Designing a nanobody against a Rhodobacterales GNAT family acetyltransferase

Target sequence: MTVLTHIPVTPRGYEQAFFTSATLPVLTTERLSVRAPNLDDFEVYASIACSERGKHLGGPKTRAEAWADYAQMCATWVLRGHGIWTVTSDSVPIGFVRIGTEPGDEAHELGFMFTEAGEGHGYAHEASQAALLHARDTLHLPELVSYIHASNTRAIALAERLGAKHRGTLNGNRTYRYWGPRG

Starting nanobody, numbered sequentially along the chain: QVQLQESGGGLVQAGESLRLSCAASGGTSSLSNMGWFRQAPGKEREFVASIDLFNGKPYAMDFVKGRFTISRDNSKNTLYLQMNSLKPEDTAVYYCAADRSLDTTTDPNEYDYWGQGTQVTVSS

The two are predicted to dock like this:
């Protein structure tokens, strides 16, 4: 049982959600679509956030905590003009990338999380590179980082392959900077 | 492993032109910027010009603006430096460099990969 299966989206609610989602940027890569999140994608998000794979995302989270995080990252599209995307390969959700910020952050953050099925194909690099280009060339963000715990060697390796440089520590995480600082 | 190989250096007379090439191979999909640095004897390596591999936007230092043009061949992973109106002070070893970062920088310590260099000598 999941929270999402209790009350279906109404037909008129679906129409409004569809129109809102259609205003969000879609990033296309050689193999991937980086598209607006939808309600059904929460199951994929929760499958990561609520499992051992979510350890480095503040988890493993309860399903209610995962929903709160997912919902707020969707809402920042409205509030900030950026948020979470669903990454798909052949229309199948395999992960997420996010441009955002949390209270206490000193810069905008690139976040990424992928299912086990989405690993080992270079998809995380491909999708994250598209998000980086959007953040730089469309959003014109003055600085972009990822905050990564030292034990998360996979995420560190990805950030480094994307060109990030280790630039200190914030709240127990390493700061990997993609660009910045700016005056 | 990314490898960069320069070619096209040589001896030329002041006022002449020369075109440098840099062939990139081995994992080049991770690269975001490529550029040229130069180092004259007794001097530090200095930035000349770079190009963003995604949007093609060039950036060049003022001392070469209007004389040097950076460009690339999208299909061949090849970077070019067209050097016109060469002066004796352009004499240096020219290095191709590449960077995974989307951030444009003139700091040589921020570039991830380097070629071995090609000598350009401009006689008066």
């Amino acid at each position: 049982m999941t929270v999402l299966t209790h009350i279906p989206v109404t037909p008129r609610g679906y129409e409004q959600a569809f129109f809102t989602s259609a205003t969000l940027p879609v990033l296309t890569t050689e193999r991937l679509s980086v598209r607006a999140p939808n309600l059904d994608d929460f199951e994929v998000y929760a499958s990561i956030a609520c499992s051992e794979r979510g350890k480095h995302l503040g988890g493993p989270k309860t399903r209610a905590e995962a929903w709160a995080d997912y919902a707020q990252m969707c809402a920042t599209w409205v509030l900030r003009g950026h948020g979470i995307w669903t990454v798909t390969s052949d229309s199948v959700p395999i992960g997420f990338v996010r441009i955002g910020t949390e209270p206490g952050d000193e810069a905008h953050e690139l976040g990424f999380m992928f299912t086990e099925a989405g690993e080992g194909h270079g998809y995380a690099h491909e999708a994250s590179q598209a998000a980086l280009l959007h953040a730089r060339d469309t959003l014109h963000l003055p600085e972009l980082v990822s905050y990564i715990h030292a034990s998360n060697t996979r995420a560190i390796a990805l950030a480094e392959r994307l060109g990030a440089k280790h630039r200190g520590t914030l709240n127990g995480n390493r700061t990997y900077r993609y660009w910045g600082p700016r005056g | 492993q990314v490898q960069l190989q320069e070619s096209g250096g040589g001896l030329v007379q002041a006022g002449e032109s020369l075109r440098l090439s840099c062939a990139a191979s081995g994992g080049t999909s991770s690269l975001s910027n490529m550029g040229w640095f130069r180092q004259a004897p007794g001097k530090e390596r200095e930035f000349v010009a770079s190009i963003d591999l995604f949007n093609g936007k060039p950036y060049a230092m003022d001392f070469v603006k209007g004389r040097f043009t950076i460009s690339r061949d999208n299909s061949k992973n090849t970077l070019y430096l067209q050097m016109n109106s060469l002066k004796p002070e352009d004499t240096a070893v020219y290095y191709c460099a590449a960077d995974r970062s989307l951030d444009t920088t003139t700091d040589p310590n921020e570039y991830d990969y380097w070629g071995q260099g090609t000598q350009v000598t401009v006689s008066s």

Every complex described here is a computer model, so the binding outcomes are predictions rather than measurements.

The first variant carries F54L and L102V. The binder's F54, in CDR2, rests on target Q129 and L133, while its L102, in CDR3, nestles among target L132, L133, R136 and W179. Might this variant be expected to bind more poorly than the starting design, our initial reference? Yes, far more poorly, with no reliable pose. Both side chains shrink, which may leave this largely hydrophobic patch underfilled.

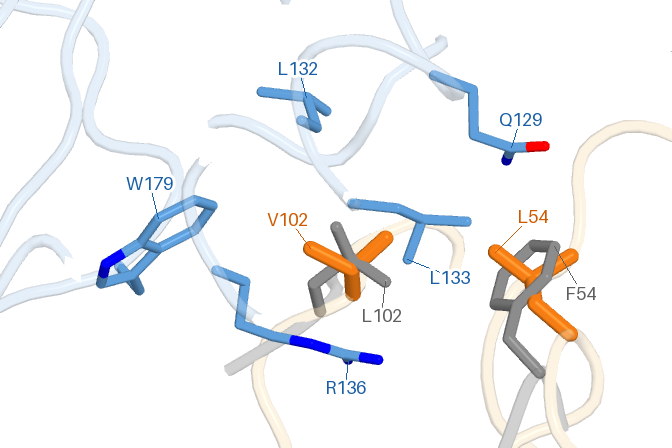
L102V and F54L beside target Q129, L132, L133, R136 and W179, with old side chains gray, new ones orange and target residues blue. Each close-up shows one of several predicted models, with close polar atoms joined by dashes; some don't hold up in repeat predictions, and the text doesn't count them.

S30D changes a CDR1 serine that grazes target H125 and R161, and T105L a CDR3 threonine with no lasting contact. Is the predicted effect on affinity enhancing, neutral or detrimental? Enhancing, and this becomes the reference. D30 forms a salt bridge with R161 and L105 brushes target K165, although binder R100 and S101 lose hydrogen bonds to the target backbone. The new charge pair is a plausible reason for the gain.

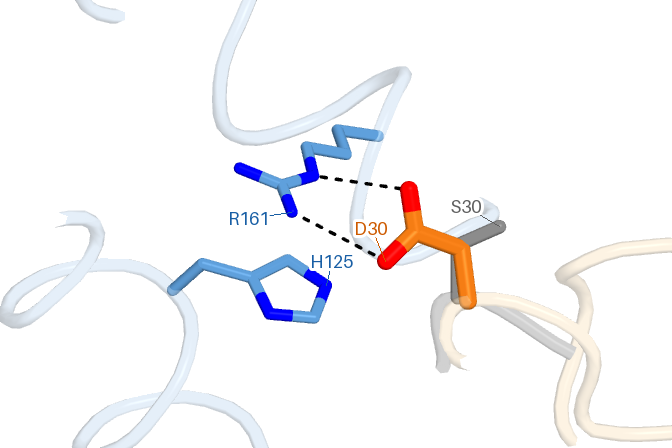
S30D with target H125 and R161.

Binder D52 forms a salt bridge with target R136, D103 lies against target W179, and T104 makes a backbone hydrogen bond to target R182. Do D52Y, D103I and T104Y strengthen or weaken the modeled complex? They weaken it greatly, leaving its arrangement uncertain. Removing two acids from beside a positively charged surface may be responsible.

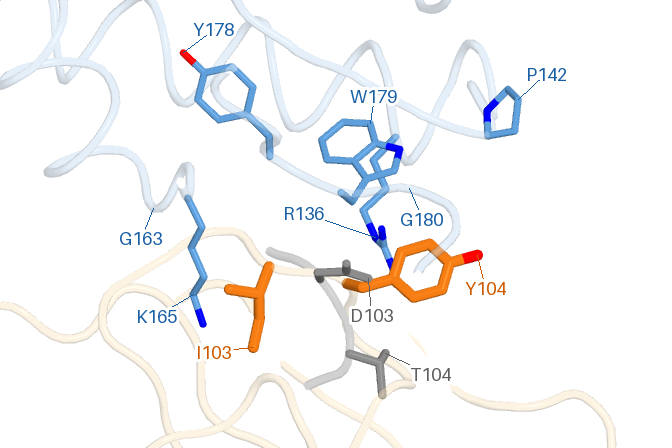
D103I and T104Y near target R136, W179 and G180.

D99E, L105G and E110D alter the CDR3 residues around target K165. D99 pairs with its charge, L105 skims it, and E110 makes a backbone hydrogen bond to it while pairing with target R167. Should we expect poorer binding? Yes. Both salt bridges and that hydrogen bond disappear, and G105 makes no steady contact. The charges are unchanged, so altered reach or a looser loop may be the cause.

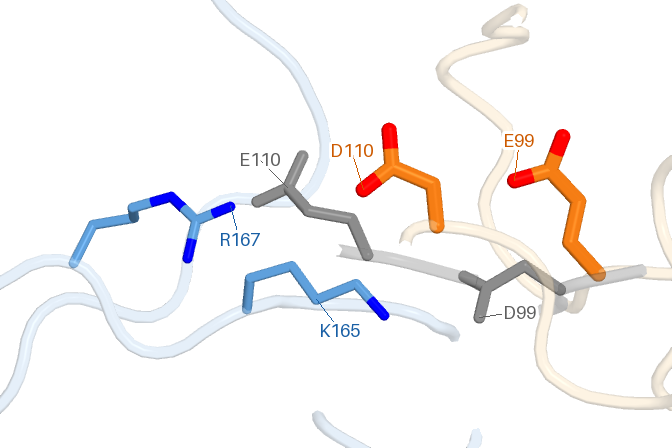
E110D and D99E with target K165 and R167.

Another variant combines D52Y, at the partner of target R136, with T104Q and T106Y, at the threonines that hydrogen-bond to and graze target R182. How does predicted affinity respond? It falls steeply, and no dependable pose emerges. Tyrosine cannot replace the charge of D52, though the other mutations may also contribute.

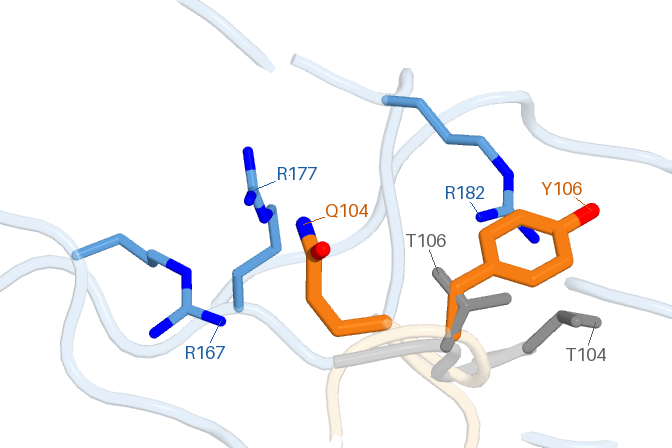
T104Q and T106Y overlaid on the reference pose, near target R167, R177 and R182.

D30R replaces the acid paired with target R161, and N33A changes a CDR1 residue with no regular target contact. Is the modeled complex stronger or weaker? Much weaker, with the binder's placement unresolved. An arginine facing R161 would turn attraction into repulsion.

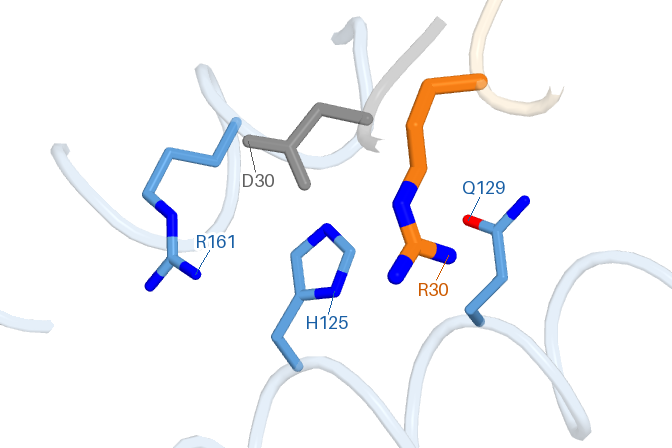
D30R with target H125, Q129 and R161.

R100Q, S101N and L102R rewrite a stretch of CDR3. R100 leans on target R161, S101 lightly touches target G163, K165 and Y178, and L102 occupies the hydrophobic patch. Might binding suffer? Yes, it is predicted to suffer badly, and the model finds no convincing pose. R102 would put a positive charge among leucines and beside target R136, a likely mismatch.

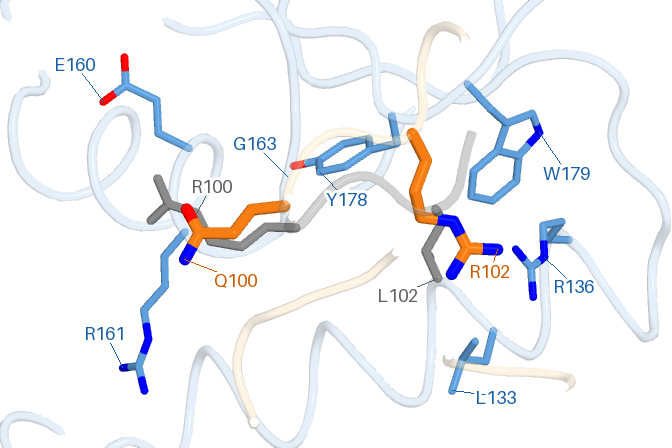
L102R and R100Q overlaid on the reference pose, near target L133, R136, R161 and W179.

R100T, D103L and T106K change the residues touching target R161, W179 and, faintly, R182. Would you call the predicted effect helpful, neutral or harmful? Very harmful, with no trustworthy pose. Losing an acid and adding a lysine near target arginines could be unfavorable, but the mutations cannot be separated.

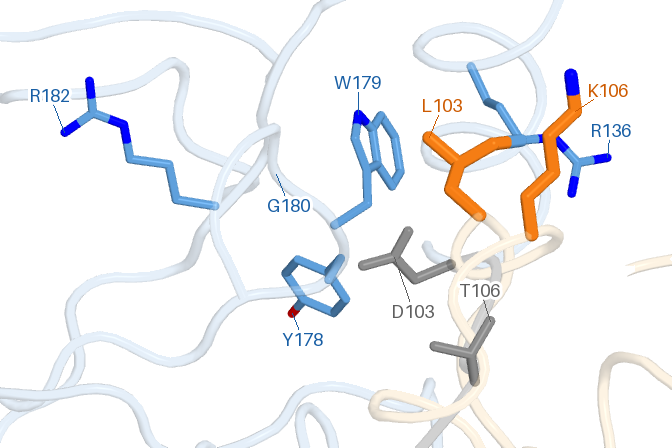
D103L and T106K near target R136, W179 and R182.

D30Q and D99E alter the salt-bridge partners of target R161 and K165, while Y59D changes a CDR2 residue without steady contact. Does the trio tighten or loosen predicted binding? It loosens it. E99 keeps its salt bridge this time, but Q30 only grazes target H125 and R161, which points to the missing charge at position 30.

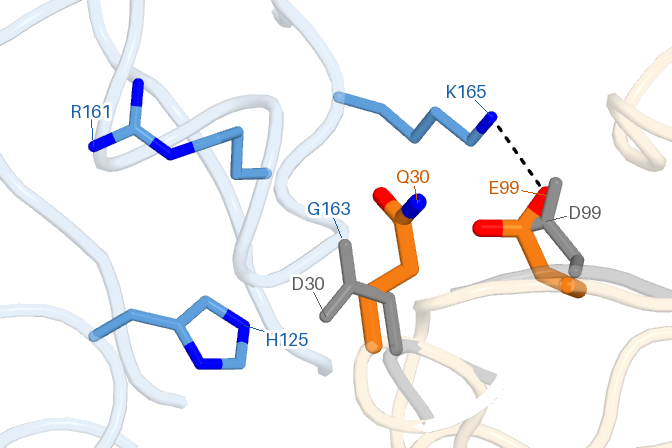
D30Q and D99E with target H125, R161, G163 and K165.

R100Q returns alongside L102N, changing the contacts with target R161 and the patch around target L132 and W179. Is poorer binding expected? Yes, much poorer, and the pose is indeterminate. A small polar amide seems an unsuitable substitute for leucine against these nonpolar side chains.

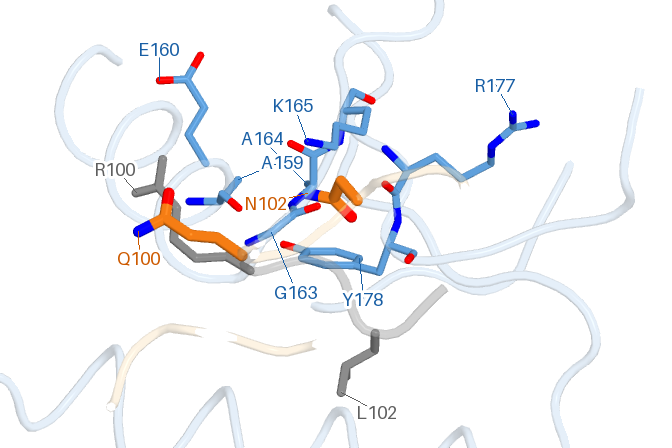
L102N and R100Q overlaid on the reference pose, near target E160, G163 and Y178.

D52H, T104N and E110A replace residues that engage target R136, R182 and R167, respectively. Where does that leave predicted affinity? Far lower, with no settled pose. The acids behind the R136 and R167 salt bridges vanish together, probably too much to lose.

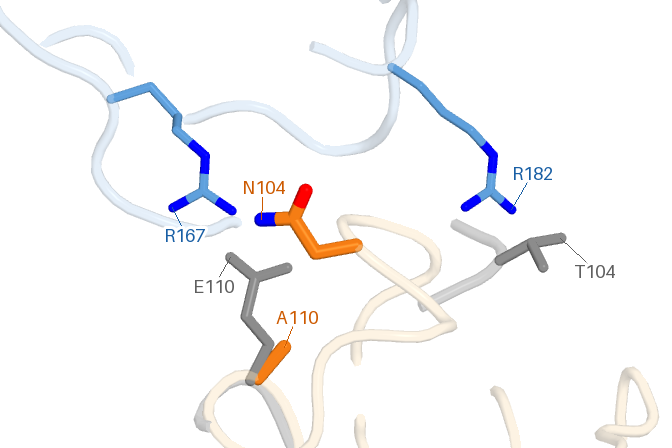
E110A and T104N overlaid on the reference pose, near target R167 and R182.

D30A changes the partner of target R161, N55I a CDR2 residue skimming target R136 and D137, and L105A the leucine brushing target K165. Do they strengthen or weaken the modeled complex? They weaken it severely, and its geometry is unclear. Alanine cannot pair with R161, which may explain part of the loss.

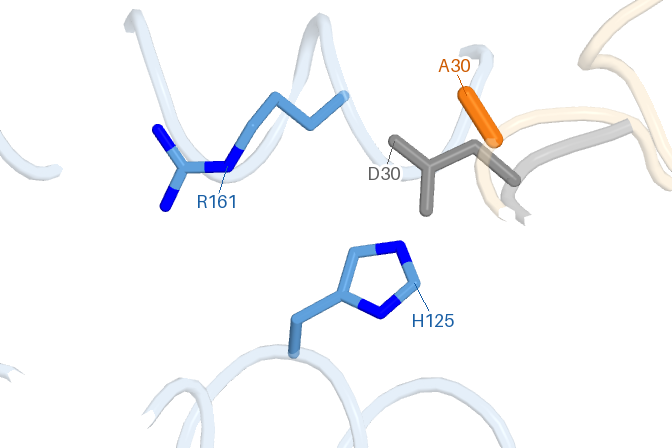
D30A with target H125 and R161.

F54Y modifies the ring lying on target Q129 and L133. With it come S101T, at a light contact with target G163, K165 and Y178, and E110D, at the partner of target R167. Might this variant bind more poorly? No, it should bind better, and it becomes the reference. Y54 keeps the packing and adds a hydrogen bond to Q129, while D110 preserves the glutamate's interactions. Binder L105 settles against K165 and D103 hydrogen-bonds to the backbone of target G180, although D30 loses some packing on R161. The gain may be spread over these small adjustments.

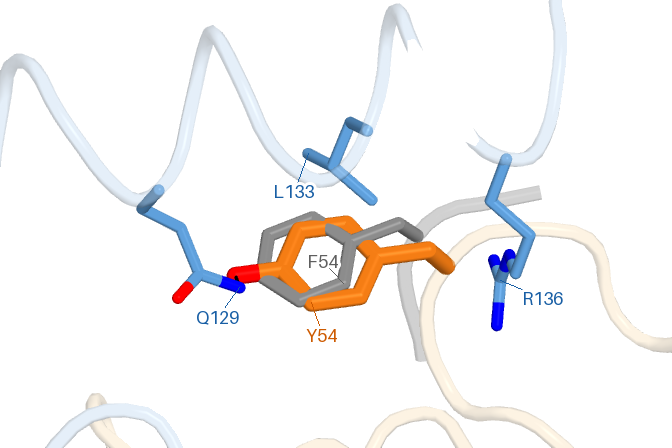
F54Y with target Q129, L133 and R136.

S32G, R100N and L102I change a CDR1 serine grazing target Q129, the arginine on target R161, and the leucine in the hydrophobic patch. Is the predicted effect enhancing, neutral or detrimental? Enhancing, so all three are carried into the reference. N100 hydrogen-bonds to the backbone of R161, I102 keeps the leucine's contacts, and G32 makes none consistently. Removing a positive charge beside R161 may also help. The recently gained hydrogen bonds from binder Y54 and D103 disappear, so they seem dispensable.

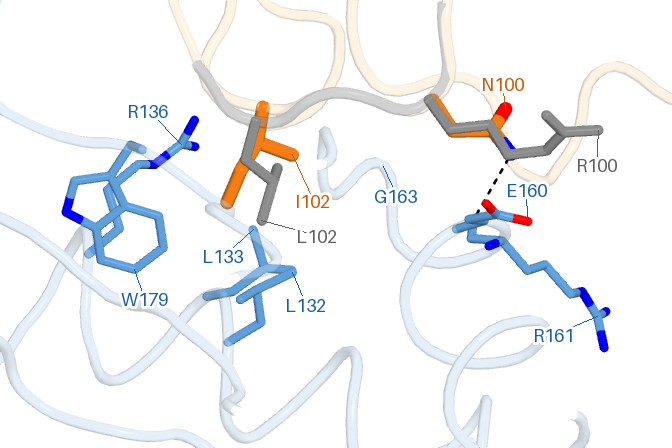
L102I and R100N with target L132, L133, R136, R161 and W179.

Binder N100 now holds the backbone of target R161, T101 lightly touches target G163, K165 and Y178, and I102 fills the patch. Do N100Y, T101S and I102W strengthen or weaken predicted binding? They weaken it greatly. W102 spreads as far as target Q129 and S101 hydrogen-bonds to the backbone of G163, but the hydrogen bonds from positions 100 and 102 are lost, as is L105's packing on K165. The large rings may push the loop out of place.

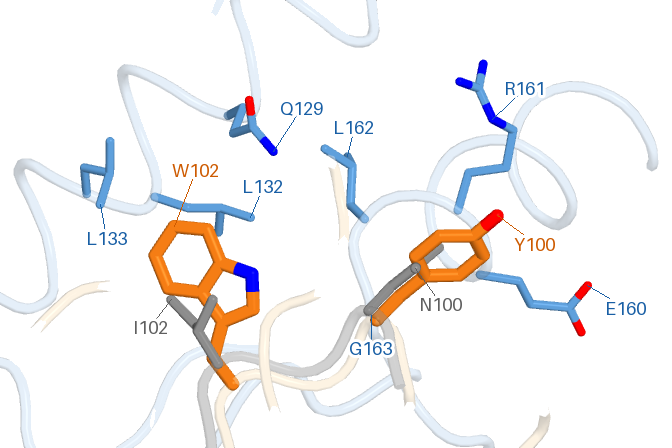
I102W and N100Y with target Q129, L132, L133 and R161.

D30E lengthens the acid paired with target R161, while Y54L and I102Q replace the residues flanking target L133. Should binding be poorer? Yes, the prediction is far poorer, without a credible pose. Losing the ring and making position 102 polar probably undermines the hydrophobic contact, so D30E itself is hard to judge.

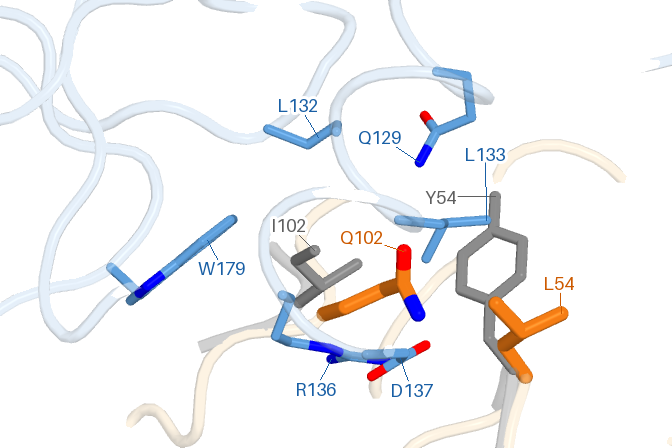
I102Q and Y54L overlaid on the reference pose, near target Q129, L132, L133 and W179.

N55F and T101R alter light contacts near target R136 and K165, respectively, and I102L restores the original leucine in the patch. What happens to predicted affinity? It drops sharply, and the pose is unreliable. Leucine served in earlier references, so suspicion falls on the bulky F55 or on R101's charge near K165.

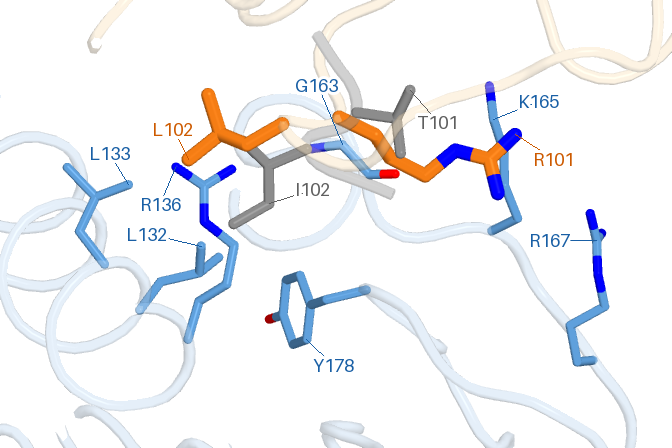
I102L and T101R near target L132, L133, R136 and K165.

D52Q and D99G replace the partners of target R136 and K165, and N55Q lengthens a residue grazing target R136 and D137. Is the modeled complex stronger or weaker? Far weaker, with no clear binding arrangement. Neither glutamine nor glycine can form a salt bridge, which is the likeliest explanation.

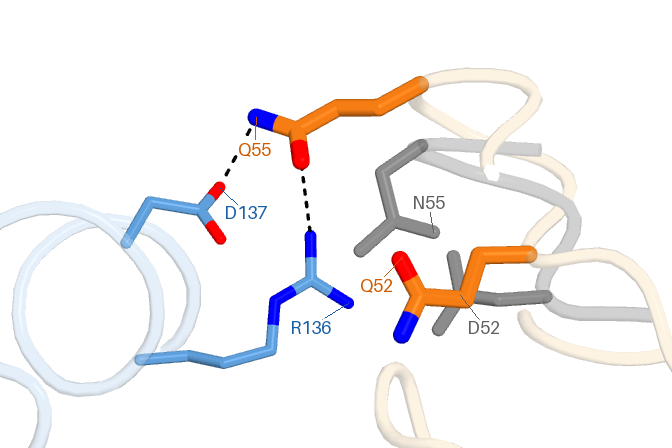
N55Q and D52Q with target R136 and D137.

The best design overall carries S30D, S32G, F54Y, R100N, S101T, L102I, T105L and E110D. It has a confidently modeled interface and is predicted to bind far better than the starting nanobody.

Final sequence: QVQLQESGGGLVQAGESLRLSCAASGGTSDLGNMGWFRQAPGKEREFVASIDLYNGKPYAMDFVKGRFTISRDNSKNTLYLQMNSLKPEDTAVYYCAADNTIDTLTDPNDYDYWGQGTQVTVSS

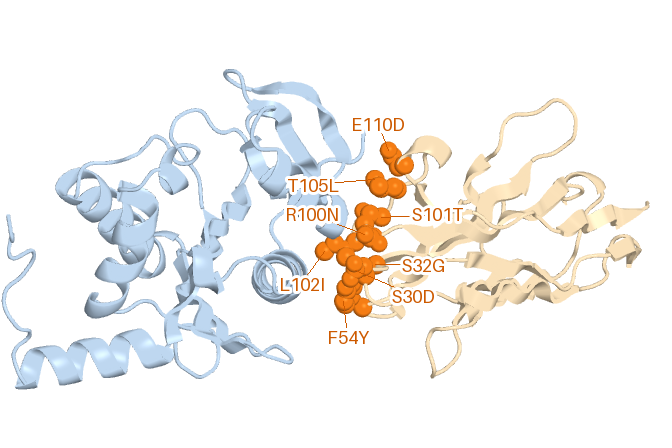
The final complex, with the target pale blue, the binder pale orange and side chains that differ from the start as orange spheres.

The predictions favor a binder with a hydrophobic center surrounded by acids. At the center, binder position 102 suits isoleucine or leucine against target L132, L133, R136 and W179, and position 54 suits an aromatic ring on target Q129 and L133. Around them, binder D30, D52, D99 and D110 pair with target R161, R136, K165 and R167, respectively. Binder N100 holds the backbone of R161, D103 rests on W179, L105 lies against K165, and position 101 stays small.

The models disfavor variants that remove those acids, add positive charge near the target's basic residues, or make position 102 smaller, polar or much bulkier. Because every variant combines mutations, these preferences are inferred from patterns rather than established one residue at a time.